Target, the helix-turn-helix domain protein of the bacteriophage CI repressor type from Vibrio: MSKKQVSLPSYDYLTGKQVTERLCELFNAKNMRALSQMLEISPSTIATWHQRDICPYEVAIRTHLRKGVSLKWLLLGEGDPYPNASPHTYQPDKEEVRHLVDIDLFTIKNGQLREQGIMTFDQIFLDELGITNVIAIRDAENTYIVDQESTNAVNGIYLIEFDGFFSLNAIQRLPGKKLAIRFQDTTLTVNETELNVTGQVAFLTTRLLNASSNQFIREAEAFSGESS

Starting binder, a nanobody (VHH): QVQLQESGGGLVQPGGSLRLSCAASGDISDLDSMGWYRQSPGKQRELVATIFAGGGTFHVYSVKGRFTISRENAKNAWYLQMNSLKPEDTGVYYCHAVDADLRNSWGQGTQVTVSS

Predicted structure:
Amino acid sequence: MSKKQVSLPSYDYLTGKQVTERLCELFNAKNMRALSQMLEISPSTIATWHQRDICPYEVAIRTHLRKGVSLKWLLLGEGDPYPNASPHTYQPDKEEVRHLVDIDLFTIKNGQLREQGIMTFDQIFLDELGITNVIAIRDAENTYIVDQESTNAVNGIYLIEFDGFFSLNAIQRLPGKKLAIRFQDTTLTVNETELNVTGQVAFLTTRLLNASSNQFIREAEAFSGESS
Amino acid sequence: QVQLQESGGGLVQPGGSLRLSCAASGDISDLDSMGWYRQSPGKQRELVATIFAGGGTFHVYSVKGRFTISRENAKNAWYLQMNSLKPEDTGVYYCHAVDADLRNSWGQGTQVTVSS
């Protein structure tokens, strides 16, 4: 167990017959044969759900997606079938509410930003970092979360722009309004006016699958004296 | 290479608005990105905003909420709507494009001056 466990509540789901009865009500079907025809589900499938007490989760999900009916009503028998049809917009209870933030995801190709989509984070995660205006830059195995509000380079990893090209570089401020910029195998010192700082990397995620496994194997073989 | 020409610059008071236009000589649906840079005297040219082929946009923080980039593929043009202008927005604004081969094209620039 590598991580904190997530506790999910257990639910007492309605029986297969209870769900199909609610589906009949929802579709105004007079009987299970009519329901079978309306949903294009064989009568023998419905009979199996009733006989073996199988909850038809997939059908319930499809019905929710098409008609907007509450899954709590359909699968648990709780609440109204259409809570969002009230004068007030339906609000899930606090345990179900997710405060999500979408941030833009880019790559850098030949020094140019290129869109890749979005990344979605829990608002609590971003609040813990103390940042509100962020973008993501993906580069090979790494994804850098860049705080666009932090544009005064002091010490850290920054998204910079020079000569029309974007780059992610470690920067250290030096005396005399100079910046040391780390590149792959060298460090360049420039005046701070020779580049633009677009933001500071606040967070980094790194994909480790497959990248380190051969390295671990070779190190283990060197220490043990074994070969595979 | 696509040829680019800006228009819409001028003198405006703080809090005012301008709309810059960039006309391209060719089909902009072939471009990877279309954007605007600006340059103040004695400073490096800096990115202001970009719109990508897929329709996503990027704005630097200093202009977020005030400037909006947009495009019209049928007219081979893109625009920068600049609202709530500040004196620090003063500079020469260049339109910029990156083609499918990642080659850059630049316009000649249009002056924007924000002063009381």

Residues are numbered sequentially along each chain, without an antibody numbering scheme. All structures and binding effects here come from computation, not experiment.

The site consists mainly of target strands and adjoining loops. The binder's CDR2 lays F52 and F58 on a hydrophobic patch formed by the target's F106, L113 and I135. Beside it are the target's charged R114, paired with D32 of CDR1, and E115. CDR3 reaches the target's K109 and N110, while the binder's framework extends the interface to Q148, E149, E161, F166, E194 and N196.

Each step changes the incumbent, the best binder so far.

## Step 1: V98L

V98, in CDR3, only grazes the target's Q112. Judged against the incumbent, here the starting design, the V98L variant's predicted hold on the target is firmer. L98 rests against Q112, and framework Y61 gains a hydrogen bond to the target's E149. Leucine's extra reach probably closes a gap that valine leaves open. V98L is carried forward.

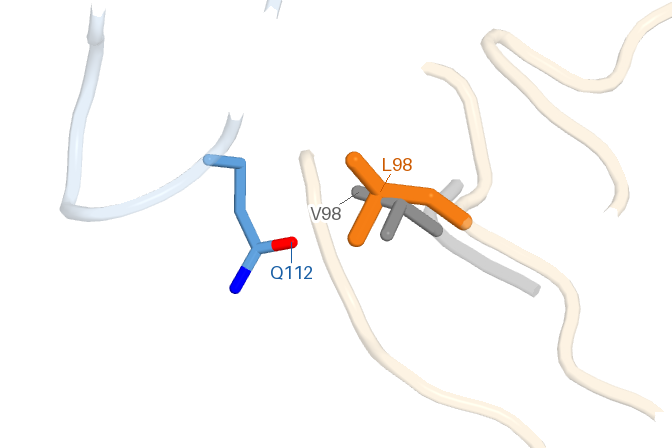
V98L beside the target's Q112, with the old side chain in gray, the new one in orange and target residues in blue. Here and below, any dashes link polar atoms that lie close in one sampled model; only those that persist from model to model count as bonds in the text.

## Step 2: D99T

D99, also in CDR3, has no stable contact with the target. In terms of predicted binding, D99T is a step backward from the incumbent. T99 is no more engaged than the aspartate, although the binder's L102 now meets the target's R114. The contacts do not explain the loss, and D99 stays.

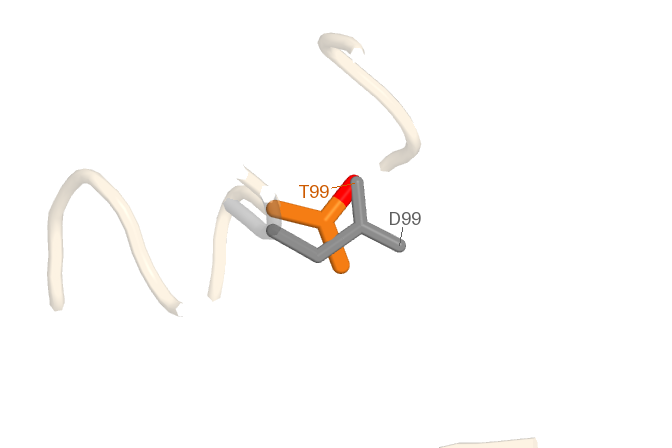
D99T, with no target residue near enough to draw.

## Step 3: G56R/F58T

In CDR2, the backbone of G56 hydrogen-bonds to the target's E115, and F58 lies against F106, L113 and I135. The computed effect of G56R/F58T on binding is a large reduction. No reliable bound arrangement emerges, so there are no new contacts to read. Threonine may leave the hydrophobic patch uncovered, or arginine may crowd the loop; this step alone cannot say which. The pair is dropped.

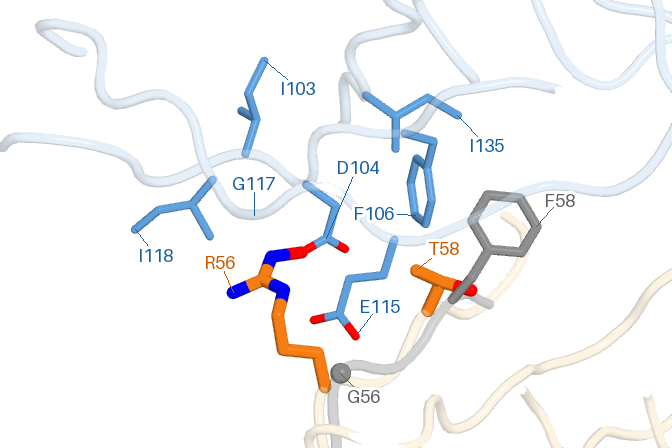
G56R/F58T among target residues including D104, F106, E115 and I135.

## Step 4: L31F

L31, in CDR1, makes no lasting contact with the target. The L31F variant's modelled hold is neither firmer nor looser than the incumbent's. F31 also stays clear of the target, and the binder's L102 loses touch with N110 at no evident cost. A larger hydrophobic group presumably has little to offer without a surface to cover. L31 remains.

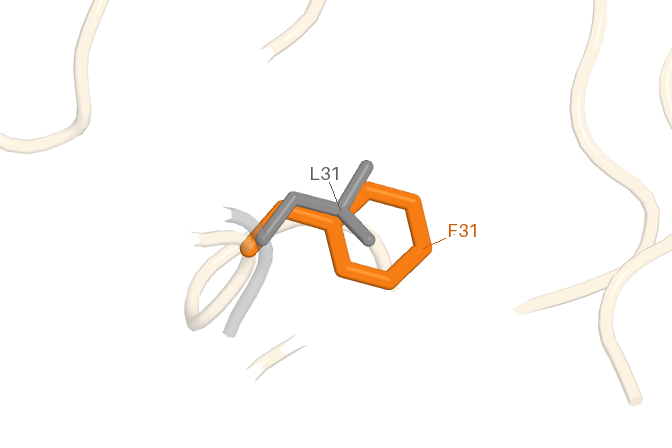
L31F, with no target residue within drawing range.

## Step 5: T57R/F58H

T57, in CDR2, brushes the target's D104 and F106, while its neighbor F58 covers F106, L113 and I135. For predicted binding, T57R/F58H is a long step backward. The complex cannot be modelled with confidence. Histidine keeps a ring but is smaller and more polar than phenylalanine, so it may suit the patch poorly. Both variants lacking F58 fare badly, though each carries a second change. The incumbent stands.

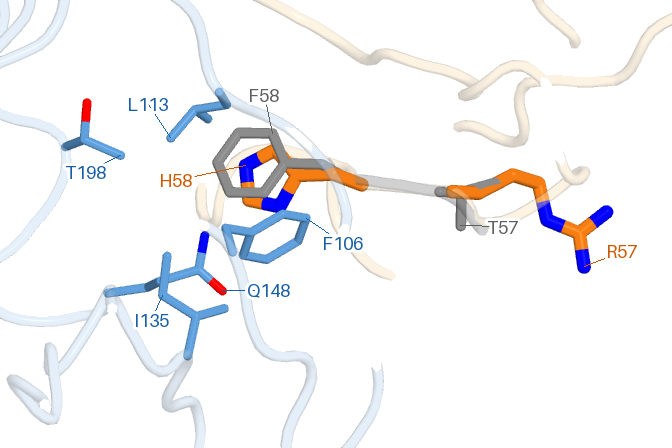
T57R/F58H laid onto the earlier design's pose, near the target's F106, L113, I135 and Q148.

## Step 6: F52W

F52, in CDR2, nestles among the target's F106, L113, R114 and E115. The predicted effect of F52W on binding is a sharp reduction. W52 keeps those neighbors and even adds a hydrogen bond to the backbone of L113. Elsewhere, however, the binder's H59 and K64 lose their hydrogen bonds to Q148, and L102 parts from N110. The larger ring probably shifts the whole binder, so a local gain disturbs distant contacts. F52 is kept.

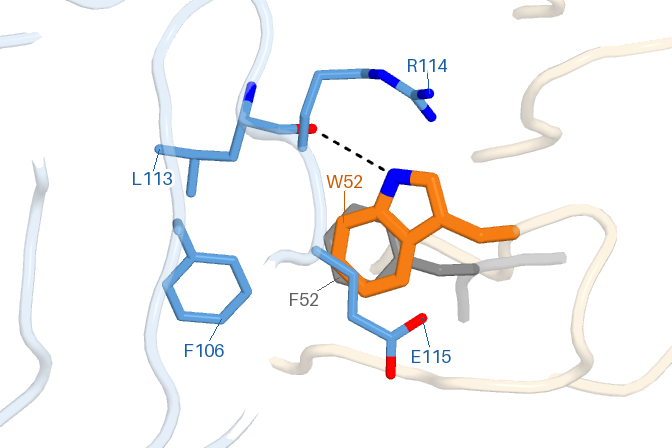
F52W against the target's F106, L113, R114 and E115.

## Step 7: F52T

The same F52, seated against the target's F106, L113, R114 and E115, now becomes a small polar residue. Relative to the incumbent, the F52T variant's computed hold is far looser. It has no dependable placement on the target. Threonine likely leaves empty much of the space that the ring fills. Together with step 6, this suggests a close size requirement, and the change is discarded.

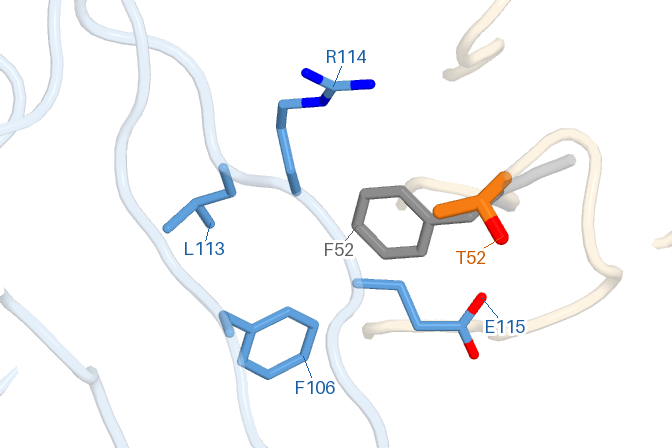
F52T superposed on the earlier design's pose, with the target's F106, L113, R114 and E115.

## Step 8: F52I/L98F

F52 contacts the target's F106 and L113 through E115, and L98 leans on Q112. In terms of modelled binding, F52I/L98F falls far behind the incumbent. Again no trustworthy complex is obtained. Isoleucine is hydrophobic but lacks a flat aromatic face, which would fit the sensitivity already seen at position 52. L98F may also contribute, and neither change is retained.

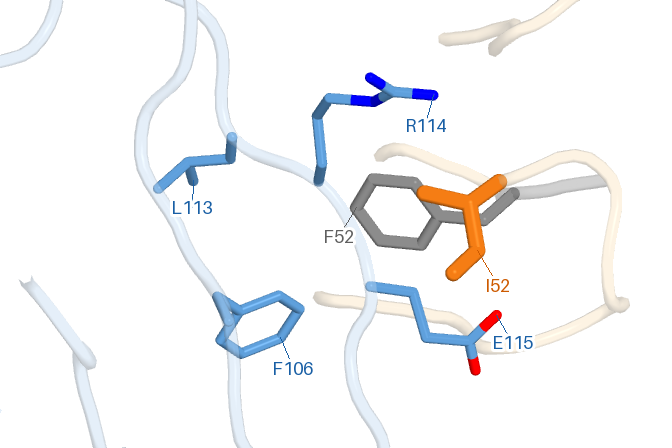
F52I overlaid on the earlier design's pose, beside the target's F106, L113, R114 and E115.

## Step 9: G56R

G56 offers the target only a backbone hydrogen bond to E115. The predicted effect of G56R on binding, judged against the incumbent, is an improvement. R56 lies along the target's D104 and E115 and forms a salt bridge with D104, while the binder's L102 gains contact with R114. A long, positive side chain appears well matched to this acidic spot. The result also points to F58T as the damaging change in step 3. G56R joins V98L in the incumbent.

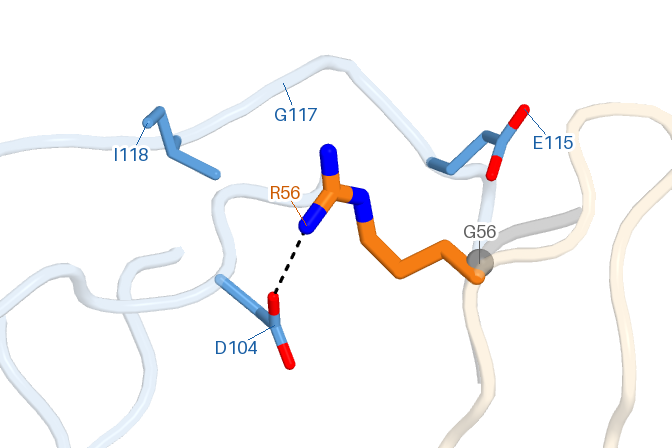
G56R near the target's D104, E115, G117 and I118.

## Step 10: G55S

G55, in CDR2, has no persistent partner on the target. The G55S variant is expected to hold about as firmly as the incumbent. S55 only skims the target's E115, and the binder's R56 trades its packing against E115 for packing against I118. The loop seems to accommodate a small side chain without profiting from it. G55 stays.

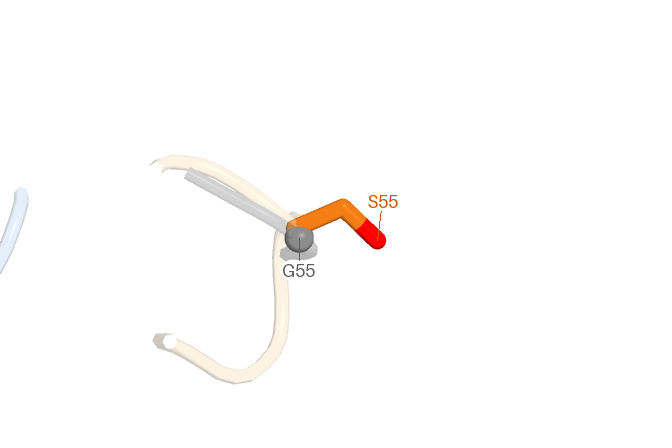
G55S, with no target residue close enough to appear.

## Step 11: A53L/G55L

In the same loop, A53 lightly touches the target's E115, and G55 makes no regular contact. For computed binding, A53L/G55L is a major step backward. The model gives no credible docking. Bulky hydrophobic groups may crowd the loop or obstruct the charged E115, but the two changes cannot be separated. Both are set aside.

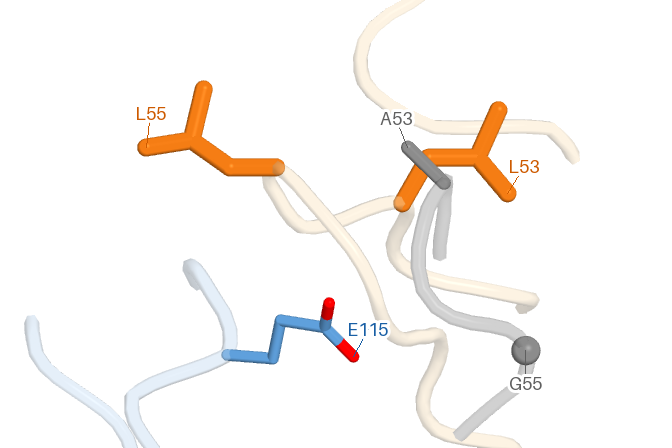
A53L/G55L placed on the earlier design's pose, next to the target's E115.

## Step 12: D99T/L102D

In CDR3, D99 has no consistent contact, while L102 rests against the target's K109, N110 and R114. The modelled effect of D99T/L102D on binding is an improvement over the incumbent. D102 hydrogen-bonds to N110 and forms a salt bridge with R114. The backbone of T99 also hydrogen-bonds to R114, and the binder's D32 and L98 now press against that arginine.

A carboxylate plausibly suits these basic and polar neighbors better than leucine does. D99T alone lowers predicted binding in step 2, but on an earlier incumbent, and L102D is untested alone. The credit therefore belongs to the pair, which in effect moves a negative charge along the loop. Both changes are carried forward.

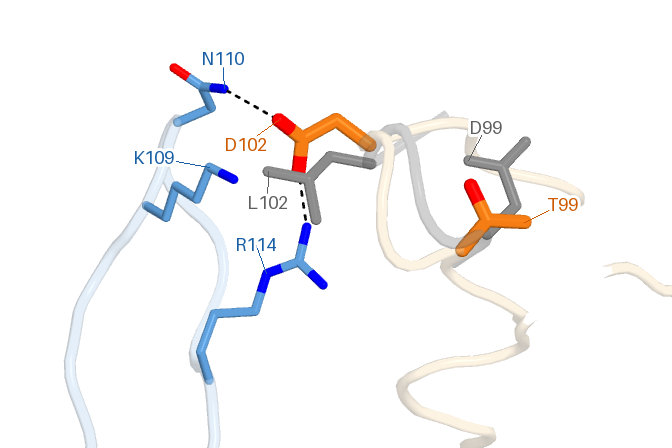
D99T/L102D with the target's K109, N110 and R114.

## Step 13: G54S/N104Q

The backbone of G54, in CDR2, hydrogen-bonds to the target's E115, and the binder's N104, in CDR3, just reaches Q112. Against the incumbent, the G54S/N104Q variant's predicted hold is essentially unchanged. S54 hydrogen-bonds to E115, Q104 settles against Q112, and D102 gains a salt bridge with the target's K109. Meanwhile F52 loses its packing with L113 and R114, so gains and losses may cancel. The pair is not adopted.

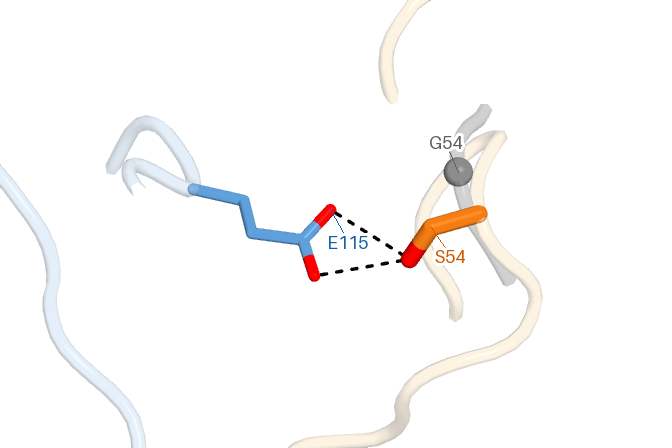
G54S beside the target's E115.

## Step 14: T99R

T99 hydrogen-bonds through its backbone to the target's R114. In terms of expected binding, T99R is neither a gain nor a loss. R99 makes only glancing contact with R114, suggesting that the hydrogen bond is not essential. T99 remains.

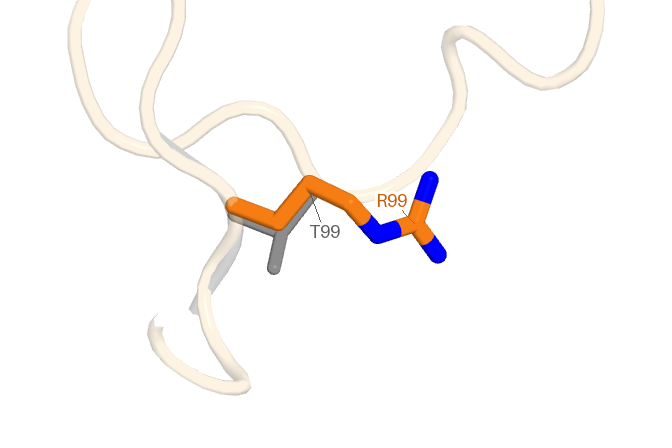
T99R, with no target residue near enough to be shown.

## The resulting design

The best design overall carries G56R/V98L/D99T/L102D. It is predicted to bind far better than the starting nanobody, with a confidently modelled interface.

Final sequence: QVQLQESGGGLVQPGGSLRLSCAASGDISDLDSMGWYRQSPGKQRELVATIFAGGRTFHVYSVKGRFTISRENAKNAWYLQMNSLKPEDTGVYYCHALTADDRNSWGQGTQVTVSS

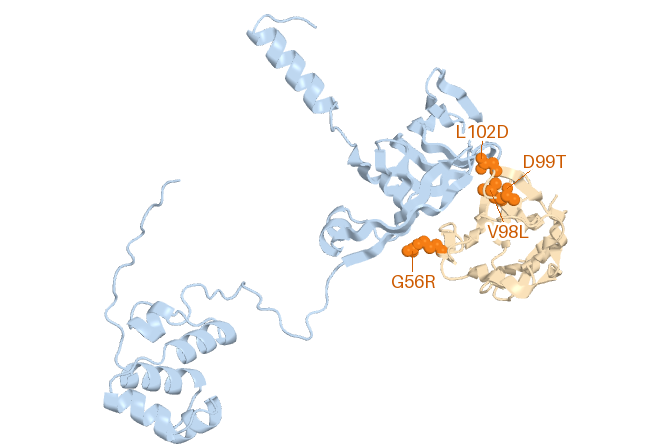
The whole final complex, with the target in pale blue, the binder in pale orange and the side chains that differ from the start as orange spheres.

The predictions favor a binder with phenylalanine at positions 52 and 58, covering the target's F106, L113 and I135, and complementary charges around that core. Arginine at binder position 56 suits the target's D104 and E115. The target's R114 is best served by D32 and D102, the latter introduced together with T99, and by L98, which also covers Q112. The binder's H59, Y61 and K64 maintain the contacts around Q148, and framework residues 44 to 47 complete the interface, though none of these is varied here.

The predictions argue against larger or smaller residues at position 52, polar replacements for F58, and leucines at 53 and 55 together. They show no benefit from added bulk at position 31, away from the target, and they favor a new contact only when the existing fit survives it.